Fitting an antibody to a bacterial HIRAN domain

A surface that mixes exposed hydrophobic side chains with acidic ones poses a chemical problem: a binder has to cover the greasy parts without leaving the nearby carboxylates short of water or partners. This site on a bacterial HIRAN domain-containing protein was such a surface, and a series of antibody Fv variants was ranked against it. The structures and binding effects described here were all predicted by computation, and none was measured.

Target: MNTMQYQPSRHIMDFHLAGFAYCDGLDVIEELRLGQAVQLVREEGNPHDPDAVAVLYKNTKIGYVPAQYNGLFSTLLYYGHGDILEARIQMVNLETHPERQFRVVVKVTDARGDVGA

Starting antibody: VH: QVQLVQSGAEVKKPGASVKVSCKAFGYTSLAYSIHWVRQAPGQGLEWVGWIHMLLVYENYAQKFQGRVTMTRDTSISTAYMELSRLRSDDTAVYYCARSKGRRVKDAIWGQGTMVTVSS VL: DIQMTQSPSSVSASVGDRVTIACRASESVGSYLNWYQQRPGKAPQLLIYAASKLASGVPSRFSGSGSGTDFTLTINSLQPEDFATYYCQQLNPPSITFGGGTKLEIK

Structure prediction before any mutation:
């Protein structure tokens, strides 16, 4: 049987995108809409936070996971488990303060199968 | 073609305010920033601040904090710079310039607006 | 604010010469640096963006290089129309600052 078993994605975290003003999100601003996929990328060598996790839209850095939330993602990415994470733009509000204009939701693949519990 | 057209020259007394407009033509998108840059006679370029036309985002050079306000009217694709409590050393040509981002090749400048502050 | 030091402040050169203009940032700006040309009485025009990329319509005799704190604009085979003042501009928020300018005079 050539079936890809459905594995649900479960909410794990959401946050306001940090640092948008210091990144290149304005280059792609017209594409940053509700539901668009973004990628979490570990930013090794960041002089301010060795656990920094950048948020990219395609190949453009648009901001960061806030430092208080980045530990889990930094660890998962460090060990090569980025494929279980799905990050998307959850909210866009261009009429508010720049640090509150974008929210990102991250979901994780739930690989717990039927184990006869 | 894309162009920026600024309001005409202004002569002001010290202590007054001036409001310069910058209207964009030839665009269908508001996904750009307007920078304001001034140049006193015989001097270099000085950044005053910027405002984005699509989202709430403006930032002013420290030197102008408290004296400058940048606003926009998206219905007519126009940005404004208002400088208050004018002094003689505010005499300059004020340019608006469009940028679509830090890594894009498109930068369009307005023709400049001469603001003269004299007693 | 990031200070941009531009050198030389002026240069005299002949048609056909290679001219190099330097710009130094007080702290790293990555590759977020533009170069502008301004002719007398005219608004500035973009030459180079992202430190090394040519703006639309700019002749290939212009080139930019550098990253971090040290940047160079080079004009290969200087032409009469290159008489102008040149400015670098860093674009690393929250500050945006220009260099002091380099006036290029054709001998």
């Amino acid at each position: 049987m050539n079936t890809m078993q459905y594995q649900p994605s479960r909410h794990i975290m959401d946050f306001h995108l940090a640092g948008f003003a210091y990144c290149d999100g304005l280059d792609v601003i017209e594409e940053l809409r509700l539901g668009q996929a973004v990628q979490l990328v570990r930013e090794e060598g960041n002089p301010h936070d060795p656990d920094a996790v950048a948020v990219l839209y395609k190949n453009t850095k648009i901001g960061y996971v806030p430092a208080q939330y980045n530990g889990l993602f930094s660890t998962l990415l460090y060990y090569g488990h980025g494929d279980i994470l799905e990050a998307r733009i959850q909210m866009v509000n261009l009429e508010t303060h720049p640090e509150r204009q974008f929210r990102v939701v991250v979901k994780v693949t739930d690989a717990r199968g039927d184990v006869g519990a | 073609q894309v162009q920026l057209v600024q309001s005409g020259a202004e002569v002001k007394k010290p202590g007054a305010s001036v409001k310069v407009s910058c209207k964009a033509f030839g665009y269908t998108s508001l996904a750009y920033s307007i920078h304001w840059v001034r140049q006193a006679p015989g001097q270099g370029l000085e950044w005053v601040g910027w405002i984005h036309m699509l989202l709430v985002y403006e930032n002013y050079a420290q030197k102008f904090q408290g004296r400058v306000t940048m606003t926009r009217d998206t219905s007519i694709s126009t940005a404004y710079m208002e400088l208050s409590r004018l002094r003689s050393d505010d005499t300059a040509v004020y340019y608006c310039a469009r940028s679509k981002g830090r890594r894009v090749k498109d930068a369009i400048w307005g023709q400049g607006t001469m603001v003269t502050v004299s007693s | 604010d990031i200070q941009m030091t531009q050198s030389p402040s002026s240069v005299s050169a002949s048609v056909g010469d290679r001219v190099t203009i330097a710009c130094r940032a007080s702290e790293s700006v990555g590759s977020y640096l533009n170069w502008y040309q301004q002719r007398p009485g005219k608004a500035p025009q973009l030459l180079i963006y992202a430190a090394s990329k040519l703006a639309s319509g700019v002749p290939s005799r212009f080139s930019g290089s550098g990253s971090g704190t040290d940047f160079t604009l080079t004009i290969n085979s200087l032409q009469p129309e290159d008489f102008a003042t040149y400015y670098c501009q860093q674009l690393n928020p929250p500050s945006i600052t220009f260099g002091g300018g380099t006036k290029l005079e054709i001998k």

Antibody residues carry a VH or VL label, and unlabelled residues belong to the target. Numbering runs sequentially along each chain rather than following an antibody scheme.

In the starting model, CDR-H2 lay across Ala21, Leu26, Ile29 and Leu94. CDR-H1 met Glu30, CDR-H3 reached Asp24 and Asp27, and the light chain touched Tyr22 and Asp24.

1. VL P93L, in CDR-L3, ranked higher than the start and became the running best. Leucine rested against Tyr22 as proline had, while VH Leu55 gained a contact with Phe20. A larger, more flexible residue may have let the interface settle more closely.

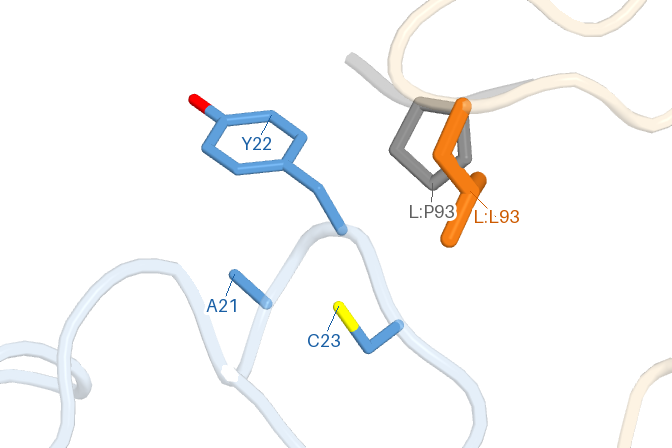
VL P93L beside Ala21, Tyr22 and Cys23, with the old side chain in gray, the new one in orange and target residues in blue. Here and below, any dashes link polar atoms that lie close in one sampled model; the description keeps to bonds found in a majority of the models.

2. With VH H52Y, in CDR-H2, computed binding went down. Tyrosine kept histidine's contact with Leu26 and also reached Ile29, but VH Leu55 left Phe20 and the backbone of VH Arg102 lost its hydrogen bond to Asp27. The bigger ring probably displaced its neighbors.

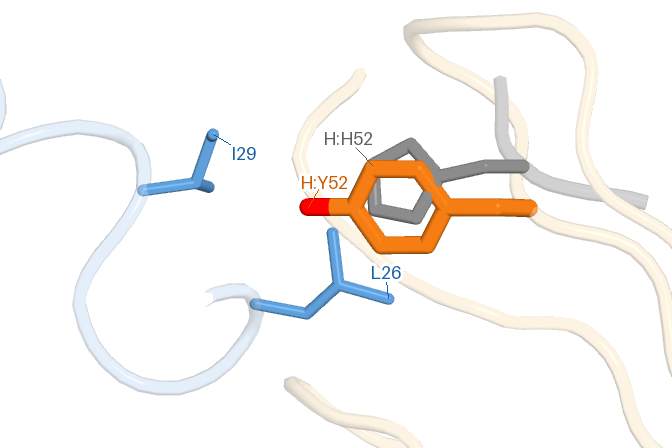
VH H52Y with Leu26 and Ile29.

3. VL Y32D, in CDR-L1, was predicted to be deleterious. Tyrosine had lain against Asp24 and hydrogen-bonded to it, whereas aspartate made no steady target contact. Other interactions shifted, and a new salt bridge from VH Lys105 to Asp27 did not rescue the variant. Repulsion from Asp24 may have added to the cost of losing the ring.

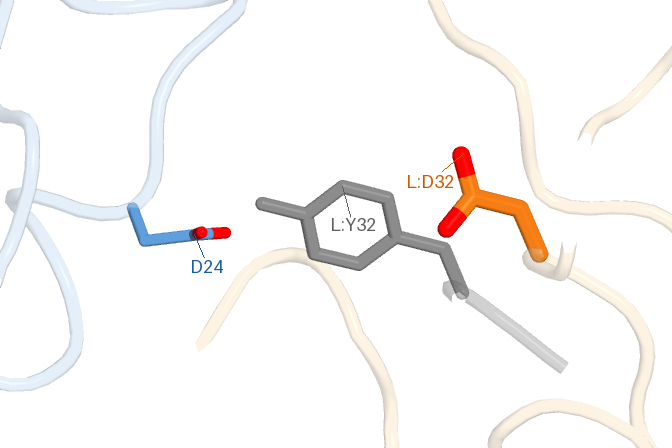
VL Y32D with Asp24.

4. The CDR-H1 mutation VH A31V ranked lower than the running best. Valine touched Glu30 just as alanine had, but VH Ser29 lost its hydrogen bond to that glutamate. VH Leu54 also parted from Ile29, and VH Leu55 from Phe20, suggesting little room for a branched side chain here.

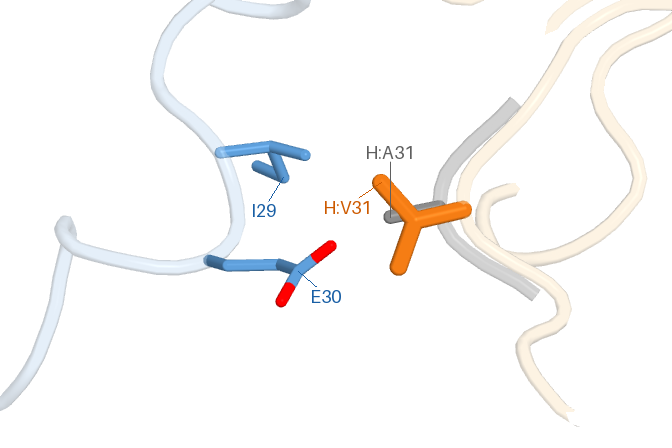
VH A31V near Ile29 and Glu30.

5. Computed binding went down sharply with VL P94R, in CDR-L3. Proline had sat against Tyr22, and arginine touched both Tyr22 and Ala21, so the contacts did not explain the drop. Proline may have been needed to shape the loop.

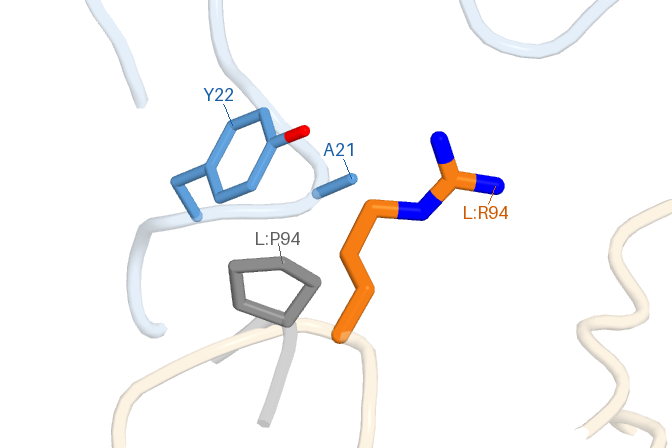
VL P94R beside Ala21 and Tyr22.

6. VL L93I was predicted to be neutral, and leucine stayed. Both isomers contacted Tyr22, and the variant added a contact between VH Arg103 and Asp24. The position seemed indifferent to where the side chain branched.

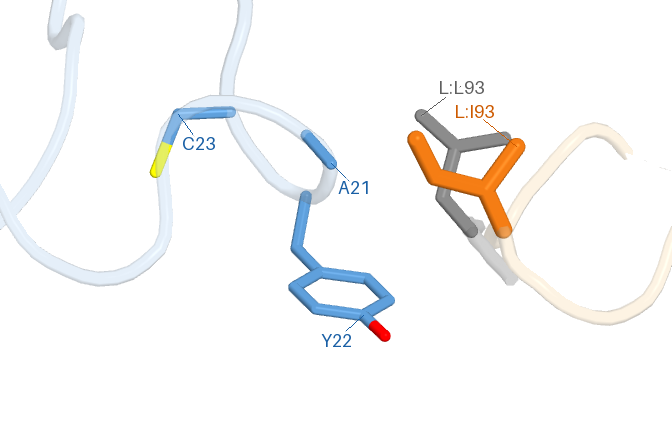
VL L93I with Ala21, Tyr22 and Cys23.

7. VL Y32E ranked far lower than the running best. Like aspartate, glutamate gave up tyrosine's interactions with Asp24 and found no lasting partner. VH Leu55 also lost Phe20, and VH Arg102 lost its backbone hydrogen bond to Asp27. Both results fitted a penalty for placing an acid near Asp24, although neither separated that from the removal of tyrosine.

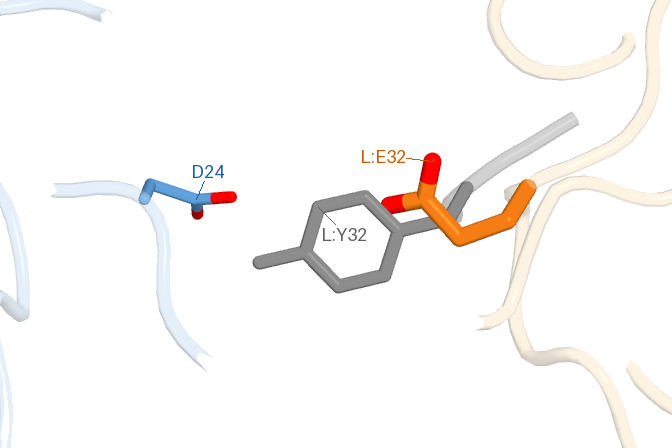
VL Y32E with Asp24.

8. VH R102F, in CDR-H3, was predicted to diminish binding. Arginine's salt bridge to Asp24 and backbone hydrogen bond to Asp27 gave way to nonpolar contacts with Phe20, Ala21 and Leu26. Meanwhile, VH Val56 lost its backbone hydrogen bonds to Leu94 and Gln101, and VH Leu54 left Ile29. Accommodating the ring apparently pulled CDR-H2 out of position.

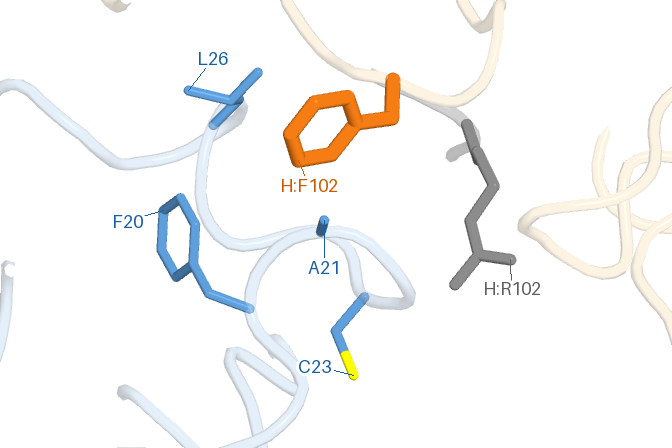
VH R102F among Phe20, Ala21, Cys23 and Leu26, with the old binder superimposed on the new pose.

9. Next door, VH G101L was predicted to be strongly deleterious. Glycine had only grazed Asp27, and the leucine variant could not be placed reliably on the target, leaving no new contacts to interpret. The loop may have depended on glycine's small size or backbone freedom.

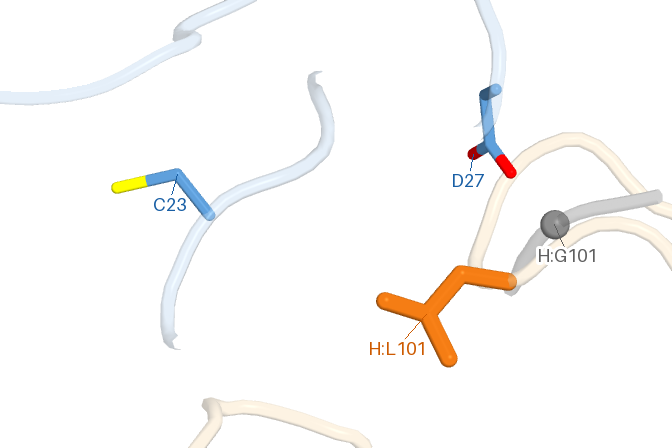
VH G101L with Cys23 and Asp27.

10. Computed binding went up with VH Y57L, in CDR-H2, and the mutation was carried forward. Leucine gave up tyrosine's hydrogen bond to the Ala21 backbone, but stayed against Ala21 and Leu26 and added Pro98. Elsewhere, VH Arg103 gained a contact with Asp24, a salt bridge to Asp27 and a hydrogen bond to Thr60. The benefit could have come from a better hydrophobic fit, the rearranged CDR-H3 contacts, or both.

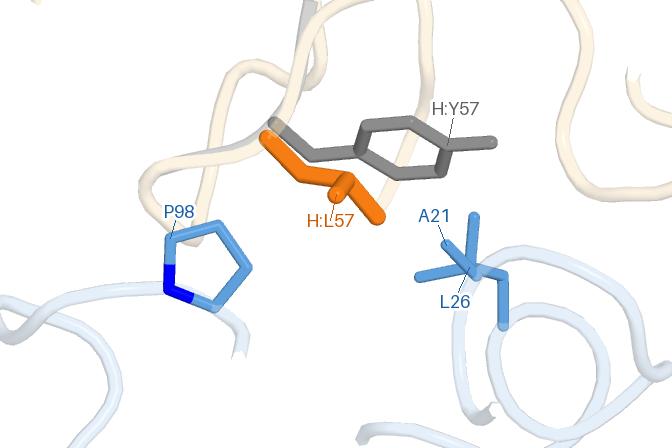
VH Y57L among Ala21, Leu26 and Pro98.

11. VH L55I, in the same loop, was predicted to boost binding and joined the running best. Isoleucine retained Phe20 and Leu94 while trading Leu26 and Ile29 for Gln101 and Phe102. With size and hydrophobicity nearly unchanged, shape was the likely cause: branching closer to the backbone seemed to suit this patch.

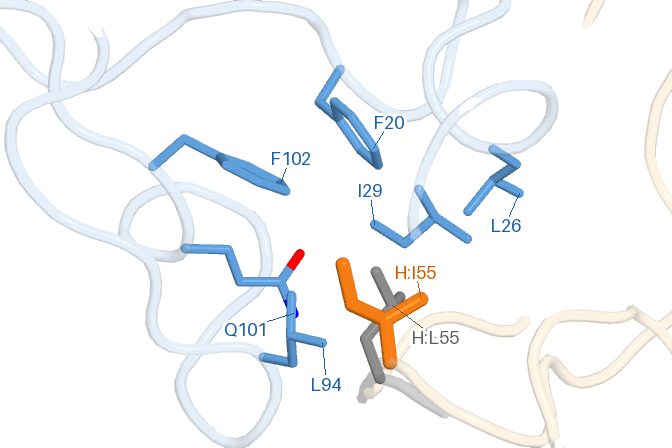
VH L55I with Phe20, Leu26, Ile29, Leu94, Gln101 and Phe102.

12. The CDR-H1 variant VH S29Y ranked lower. Serine had hydrogen-bonded to Glu30, whereas tyrosine merely leaned against it. Both carry a hydroxyl, but presumably only the short side chain placed it where the carboxylate could use it.

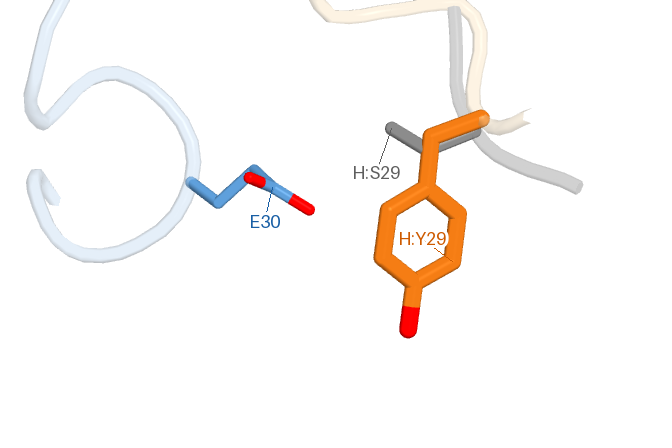
VH S29Y beside Glu30.

13. VH H52Q was predicted to diminish binding. Glutamine preserved the Leu26 contact, but VH Ile55 shifted from Phe102 toward Leu26 and Ile29, and VH Leu57 lost a contact with Phe20. Together with the tyrosine variant, this suggested that histidine's compact ring helped position the rest of CDR-H2.

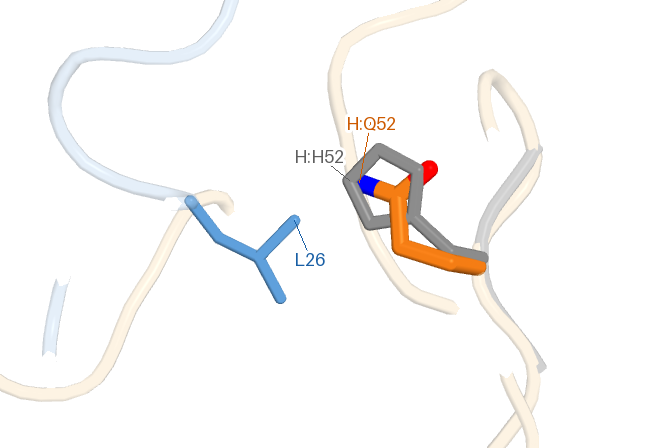
VH H52Q beside Leu26.

14. Computed binding was essentially unchanged by VH V56Y, so valine remained. Tyrosine kept the backbone hydrogen bonds to Leu94 and Gln101 and the contact with Glu95, and also reached Pro98. This CDR-H2 position appeared to work mainly through its backbone.

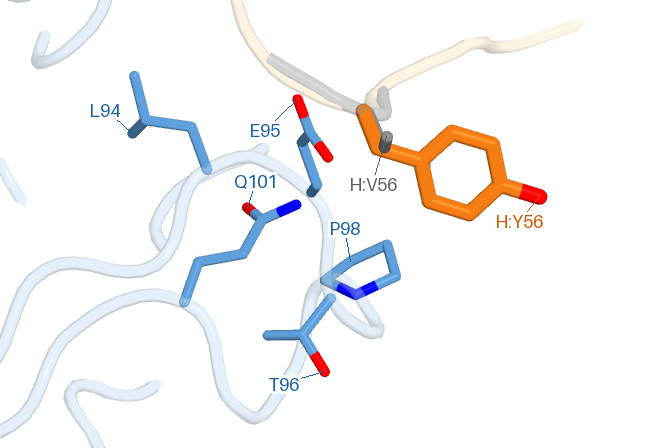
VH V56Y with Leu94, Glu95, Thr96, Pro98 and Gln101.

15. VH R102N was predicted to be beneficial and was kept. In place of arginine's links to Asp24 and Asp27, asparagine hydrogen-bonded to the backbone of Ala21 and Cys23 and touched Leu26. Salt bridges formed from VH Lys100 to Glu30 and from VH Lys105 to Asp27, while VH Arg103 released Asp27 and Thr60 and VL Tyr32 lost its hydrogen bond to Asp24. Unlike phenylalanine, the small amide could satisfy the target's backbone, and it apparently let the nearby lysines take over the charge pairing.

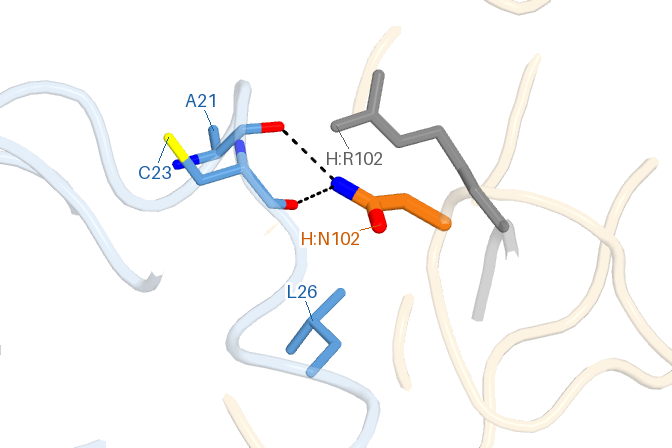
VH R102N with Ala21, Cys23 and Leu26, the old binder superimposed on the new pose.

The best design overall combined VL P93L with VH L55I, VH Y57L and VH R102N. It ranked far higher than the start, and its interface was predicted with confidence.

Final antibody: VH: QVQLVQSGAEVKKPGASVKVSCKAFGYTSLAYSIHWVRQAPGQGLEWVGWIHMLIVLENYAQKFQGRVTMTRDTSISTAYMELSRLRSDDTAVYYCARSKGNRVKDAIWGQGTMVTVSS VL: DIQMTQSPSSVSASVGDRVTIACRASESVGSYLNWYQQRPGKAPQLLIYAASKLASGVPSRFSGSGSGTDFTLTINSLQPEDFATYYCQQLNLPSITFGGGTKLEIK

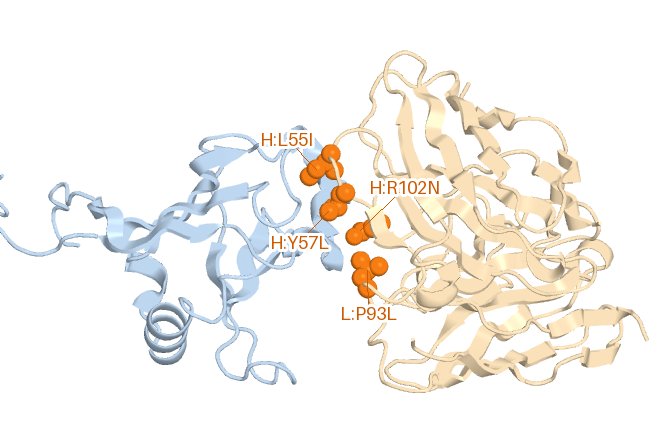
The final complex, with the target in pale blue, the binder in pale orange and side chains that differ from the start as orange spheres.

The predictions favored a binder that covered the target's hydrophobic patch with CDR-H2. Aliphatic VH Leu54, VH Ile55 and VH Leu57 together spanned Phe20, Ala21, Leu26, Ile29, Leu94, Pro98 and Phe102, with the rings of VH Trp50 and VH His52 against Leu26. VH position 56 supplied backbone hydrogen bonds with either valine or tyrosine. At Tyr22, the preference was for leucine or isoleucine at VL position 93, followed by VL Pro94.

For the polar parts of the site, the models favored short hydrogen-bonding side chains, VH Ser29 for Glu30 and VH Asn102 for the target backbone, alongside VH Lys100, VH Arg103 and VH Lys105 paired with Glu30, Asp24 and Asp27, respectively. They disfavored acids in place of VL Tyr32, added bulk at VH positions 29, 31 and 101, tyrosine or glutamine at VH position 52, phenylalanine at VH position 102, and arginine in place of VL Pro94.